The binder covered a long helical surface of RNA polymerase subunit sigma-70. A phenylalanine, a leucine and two isoleucines formed a hydrophobic strip along this surface, with lysines and an arginine beside it and acidic residues near both ends.

Target sequence: MTEDIIFKLKKLRLFDTIIKSKKEELTSLKSGIQRSPKFTDEPKSDSDSNSTENLNIKIIDKAREIEKEISNLYDERSELVAMIDQLNDPIETAVLRLFYVNGMTWKEISIELNGHQKTFQNVRKTGIQNLISIYSQNIHFK

Starting binder, an 88-residue minibinder: SDEADRRVMEFIWRLAREVAAIPDDPGVPLPRLRAAEKLLSQALGLGQELSIPPEDARALQRDLVQLILKLRRRIAAVRAASGEPPDQ

The binder's first helix lay along the target from E3 to I18, and its second covered target R13 to E25. All structures and binding changes described here were computed, and none was measured. Each design added one mutation to the baseline, meaning the best design up to that point.

G45A added a methyl group in the binder's second helix, where the glycine had no consistent contact with the target. In the G45A variant, predicted recognition of the target was intact. The alanine made no lasting contact either, and its greater helix propensity brought no evident benefit. The baseline kept G45.

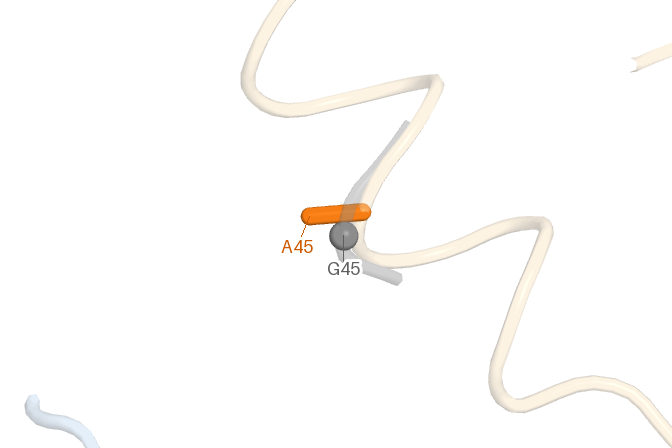
G45A is shown with the old residue in gray and the new in orange; target residues, blue in the close-ups, are too distant to appear here. Here and below, any dashes link polar atoms that lie close in one sampled model; the description keeps to bonds found in a majority of the models.

K38E reversed a charge in the second helix, where the lysine rested against target T17. The binder with K38E was predicted to roughly match the baseline. The glutamate still touched T17 and formed a salt bridge with target K20. An exposed ion pair often gains little over the same charges in water, which may explain the result. The mutation was not kept.

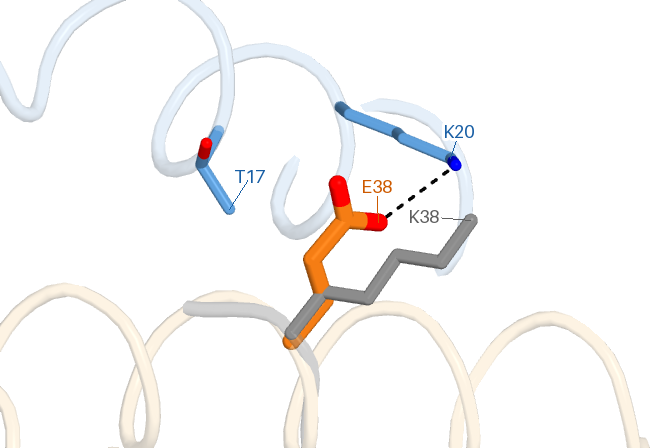
K38E is shown with target T17 and K20.

A4L enlarged a first-helix alanine that nestled among target E3, I6 and F7. Compared with the baseline, the variant was expected to bind far more weakly. It could not be placed reliably on the target, so its contacts were unknown. The likely cause was crowding, with a leucine forced into space that suited a methyl group.

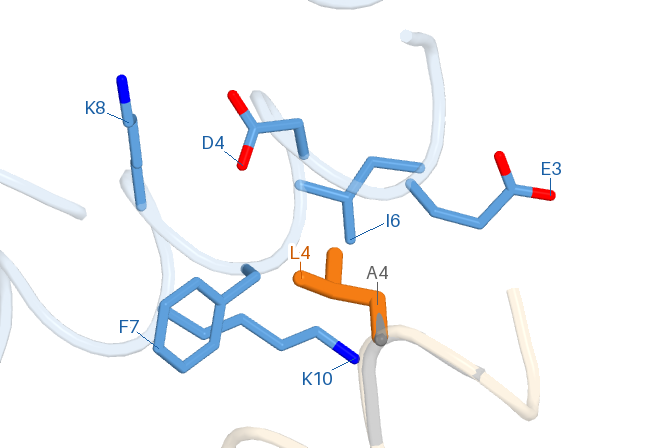
A4L is laid onto the earlier design's pose, with target E3, D4, I6, F7, K8 and K10.

Q42E turned an amide into an acid in the second helix. The glutamine had touched target L14 and hydrogen-bonded to target T17 and the backbone of R13. Judged against the baseline, the variant's modelled hold was neither firmer nor looser. The glutamate lay against T17 and kept that hydrogen bond but left R13 and L14, suggesting that those contacts were replaceable. The baseline was unchanged.

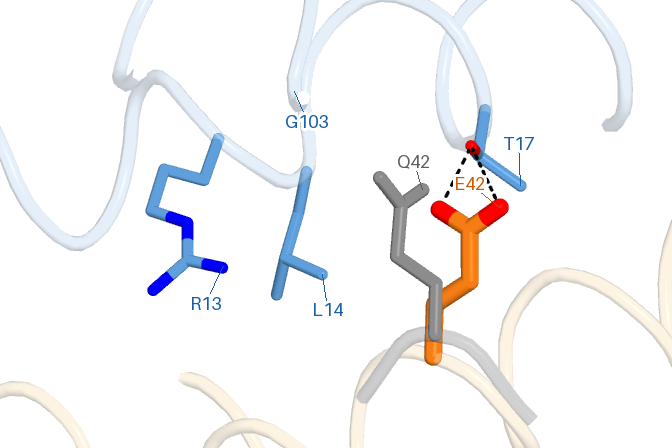
Q42E is shown with target R13, L14, T17 and G103.

R32D replaced a second-helix arginine that lay across target E24 and E25 and formed a salt bridge with E25. Predicted recognition of the target was far poorer in this variant, and no dependable binding arrangement emerged. A short acid facing two glutamates probably exchanged attraction for repulsion and also gave up the arginine's reach.

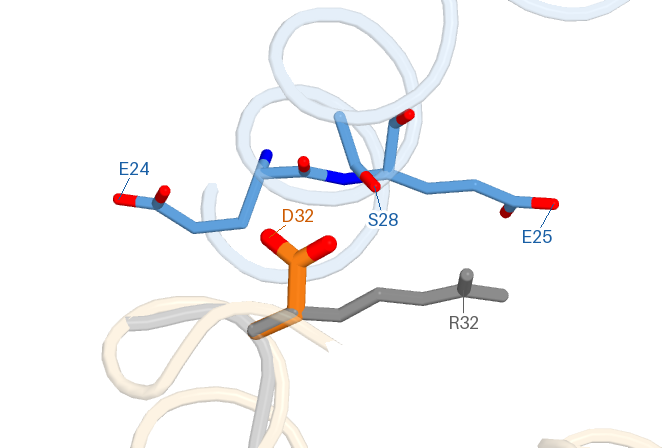
R32D is overlaid on the earlier design's pose, with target E24, E25 and S28.

Q42K put a lysine in place of the glutamine that contacted target R13, L14 and T17. The binder with Q42K was predicted to outbind the baseline by a wide margin. The lysine ran along T17 and hydrogen-bonded to the backbone of G103 in a target loop. Its long, flexible chain and terminal amine, a good donor to a backbone carbonyl, may have suited this spot better than an amide or acid. Q42K became the baseline.

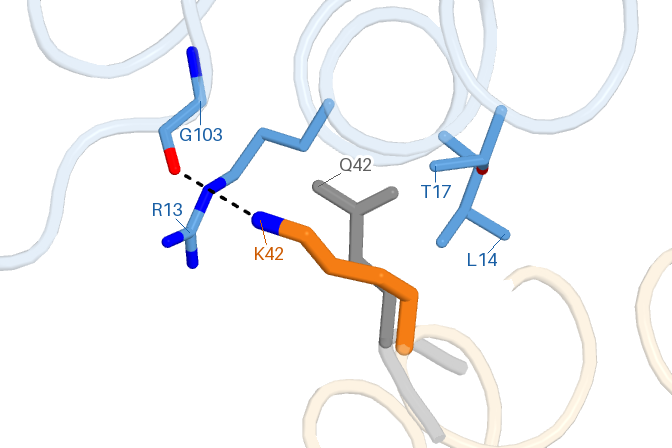
Q42K is shown with target R13, L14, T17 and G103.

F11I removed a first-helix aromatic ring that sat against target K11, L14 and I18. Set against the new baseline, the variant was computed to bind far more weakly. Its position on the target was uncertain. Isoleucine is smaller and branches next to the backbone, so it may have fitted the hydrophobic strip poorly and been less comfortable in the helix.

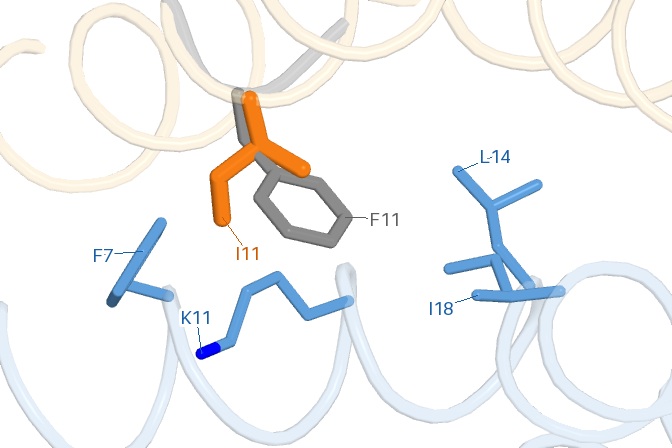
F11I is laid onto the earlier design's pose, with target F7, K11, L14 and I18.

D2Y placed a tyrosine at the start of the first helix, where the aspartate only grazed target E3. The variant's predicted hold was far looser than the baseline's. The tyrosine found no stable partner on the target, so the contacts did not explain the loss. One possibility was that the aspartate stabilized the helix's first turn, as acidic residues often do.

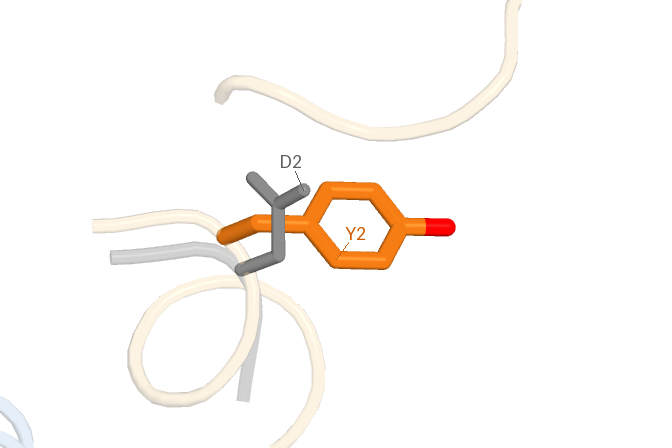
D2Y is shown with no target residue near enough to be drawn.

E3R reversed the charge of binder E3, a first-helix residue that leaned against the target's own E3. In the E3R variant, modelled recognition was far poorer. The arginine still touched target E3, but the hydrogen bond from the backbone of binder A4 to that residue disappeared. Any gain from removing a like-charge pairing was apparently outweighed, perhaps by a disturbance to the seating of the helix end.

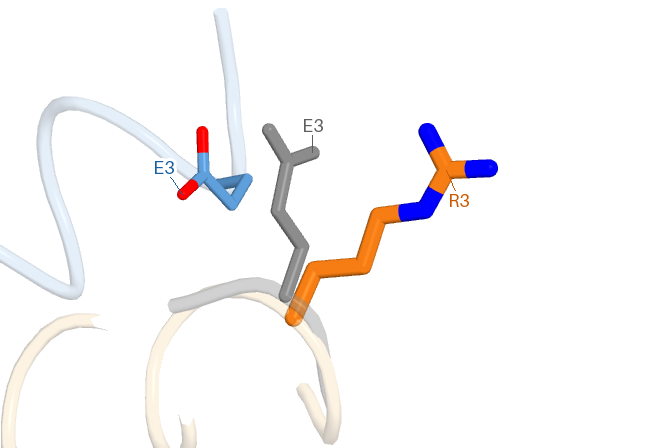
Binder mutation E3R is shown with target E3.

E49R reversed the second-helix glutamate that formed a salt bridge with target R13. The binder with E49R was predicted to fall far short of the baseline. It sat differently on the target, and the new arginine had no persistent contact there. Losing the ion pair and introducing a like charge near R13 plausibly disfavored the original arrangement.

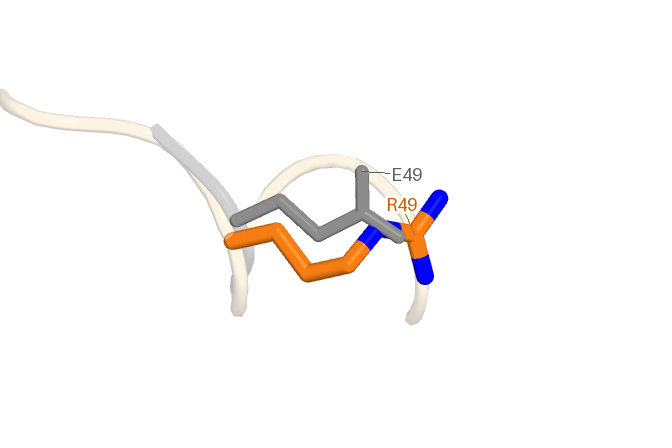
E49R is shown with the old binder laid onto the new pose and no target residue close enough to draw.

L15I exchanged a first-helix leucine, which touched target I18, for its isomer. Relative to the baseline, the variant was expected to bind much more weakly. The isoleucine still met I18, but the salt bridge between binder E18 and target K22 was lost. Branching nearer the backbone may have shifted the helix enough to break an interaction one turn away.

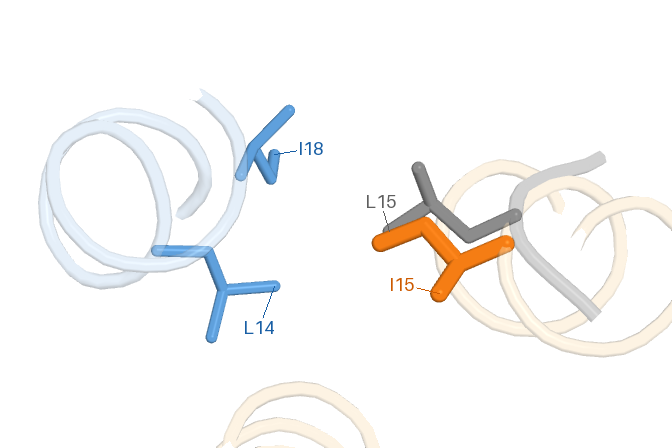
L15I is shown with target L14 and I18.

P31I replaced a proline near the start of the second helix that only brushed target E24 in the baseline. The variant's computed hold on the target was looser. The isoleucine made fuller contact with E24, so lost contact did not account for the result. Proline often suits the first turn of a helix, and a larger hydrophobic group probably had little to gain beside a glutamate.

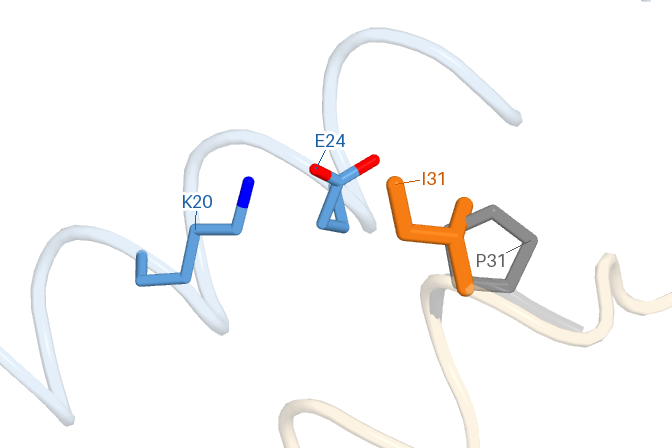
P31I is shown with target K20 and E24.

K42D substituted a short acid for the lysine that lay along target T17 and reached the G103 backbone. Predicted recognition was far poorer with K42D. The aspartate hydrogen-bonded to T17 but made no bond to G103. Together with the glutamine and glutamate designs, this suggested that a hydrogen bond to T17 was no substitute for lysine's length or positive charge.

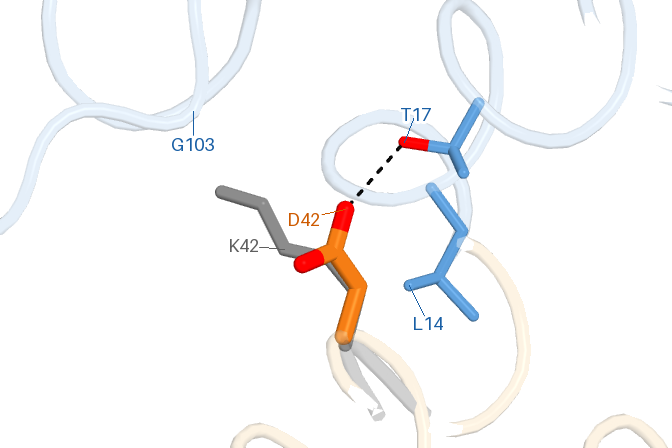
K42D is shown with target L14, T17 and G103.

A35Y introduced a large ring where a second-helix alanine fitted against target K20, S21 and E24. The binder with A35Y was modelled as greatly underperforming the baseline. The tyrosine touched the same residues, while binder K42 lost its hydrogen bond to target G103. The extra bulk may have propped the helix away from a closely fitted surface.

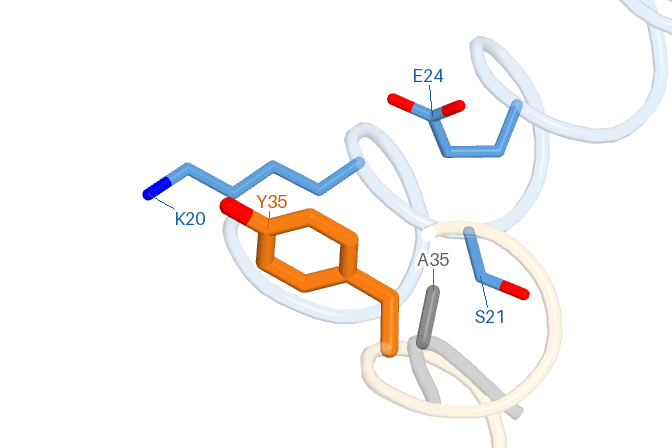
A35Y is shown with target K20, S21 and E24.

S1K changed the binder's N-terminal serine, which lightly touched target E3 and I6. Beside the baseline, the variant was predicted to bind far more weakly. The lysine kept only a glancing contact with E3, and the bond from binder K42 to target G103 was again absent. The small local change did not readily explain so large a loss, although positive charge is generally unfavorable at the start of a helix.

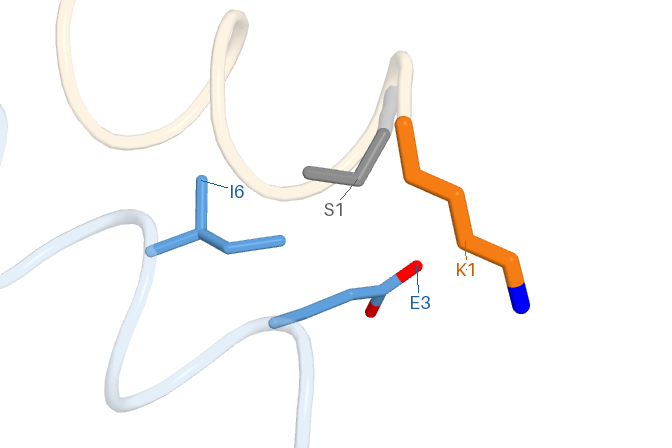
S1K is shown with target E3 and I6.

Q61E introduced an acid in the binder's third helix, where the glutamine had no regular contact with the target. Judged against the baseline, the variant's predicted hold was firmer. The glutamate made no regular contact either, and binder K42 lost its hydrogen bond to target G103, so the contacts left the gain unexplained. An effect on the binder's fold or overall charge was possible. The G103 bond was evidently dispensable here, which argued against blaming earlier losses on it alone. Q42K/Q61E became the baseline.

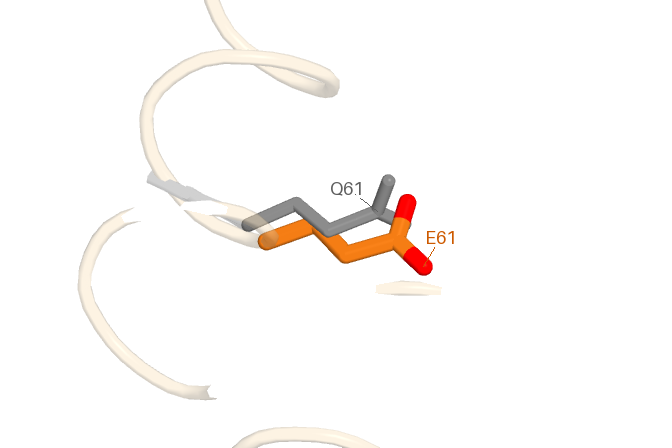
Q61E is shown with no target residue within drawing distance.

V8W enlarged a first-helix valine that rested on target F7 and K10. In the V8W variant, computed recognition was poorer. The tryptophan kept those contacts and reached target L14. Elsewhere, the backbone of binder S1 gained a hydrogen bond to target E3, binder F11 met target F7, and binder A43 met target L14. The added contacts did not explain the decline, though fitting in the bulky ring may have strained the interface.

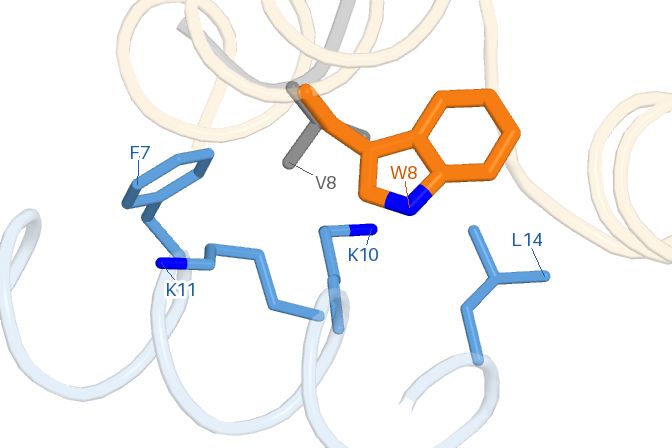
V8W is shown with target F7, K10, K11 and L14.

D5V removed the first-helix aspartate that formed a salt bridge with target K10. The binder with D5V was predicted to trail far behind the baseline, and its docking was too uncertain to assign contacts. Valine could not pair with the lysine's charge, which was the simplest explanation.

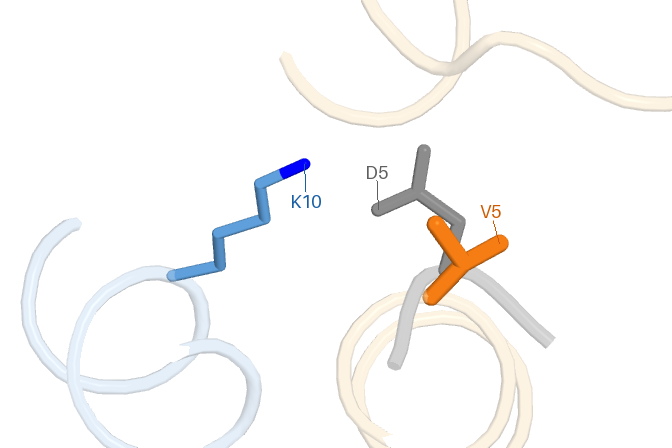
D5V is overlaid on the earlier design's pose, with target K10.

F11L put a leucine in place of the ring that contacted target K11, L14 and I18. The variant and the baseline were expected to bind about equally. The leucine settled against target F7 and K11, so an aromatic ring did not appear essential. The contrast with F11I pointed instead to side-chain shape or helix preference. The baseline kept F11.

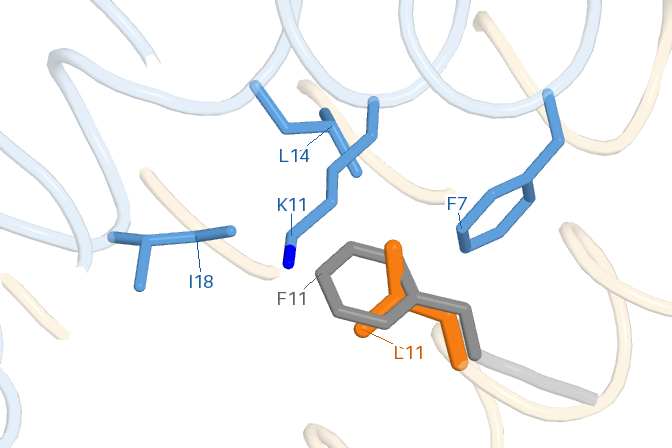
F11L is shown with target F7, K11, L14 and I18.

The best design overall was Q42K/Q61E. It had a confidently modelled interface and was predicted to bind far better than the starting binder.

Final sequence: SDEADRRVMEFIWRLAREVAAIPDDPGVPLPRLRAAEKLLSKALGLGQELSIPPEDARALERDLVQLILKLRRRIAAVRAASGEPPDQ

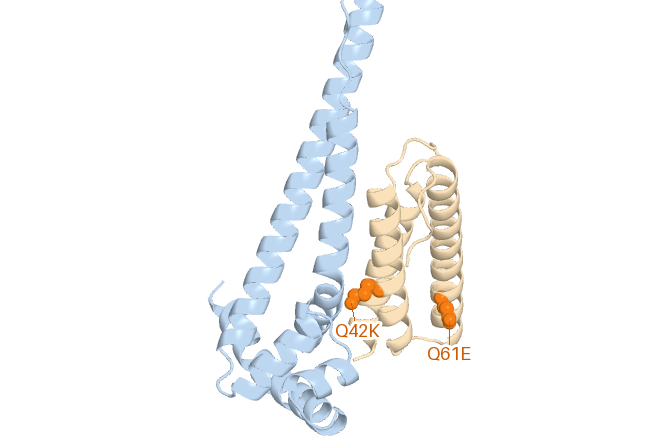
The whole final complex is shown with the target in pale blue, the binder in pale orange and the side chains of Q42K/Q61E as orange spheres.

The predictions favored a binder that laid two helices closely along the target's hydrophobic strip. Binder V8, F11, L15, L39 and L46 covered target F7, L14 and I18, although L39 and L46 were never varied. Position 11 accepted phenylalanine or leucine, position 15 favored leucine, and isoleucine was costly at both. Positions 4 and 35 favored alanine over the bulky replacements tried, and position 8 favored valine over tryptophan.

Around the strip, the predictions favored complementary charges: binder D5 opposite target K10, binder R32 opposite target E25, and binder E49 opposite target R13. Binder R7 and E18 also paired with target D4 and K22, respectively, but were not tested directly. Lysine was the best residue tried at binder position 42, and glutamate helped at 61, even though neither held a steady target contact in the final model. The changes to avoid, by these predictions, were added bulk at closely fitted positions, isoleucine in place of binder F11, L15 or P31, removal or reversal of the paired charges, and basic or aromatic replacements among the binder's first three residues.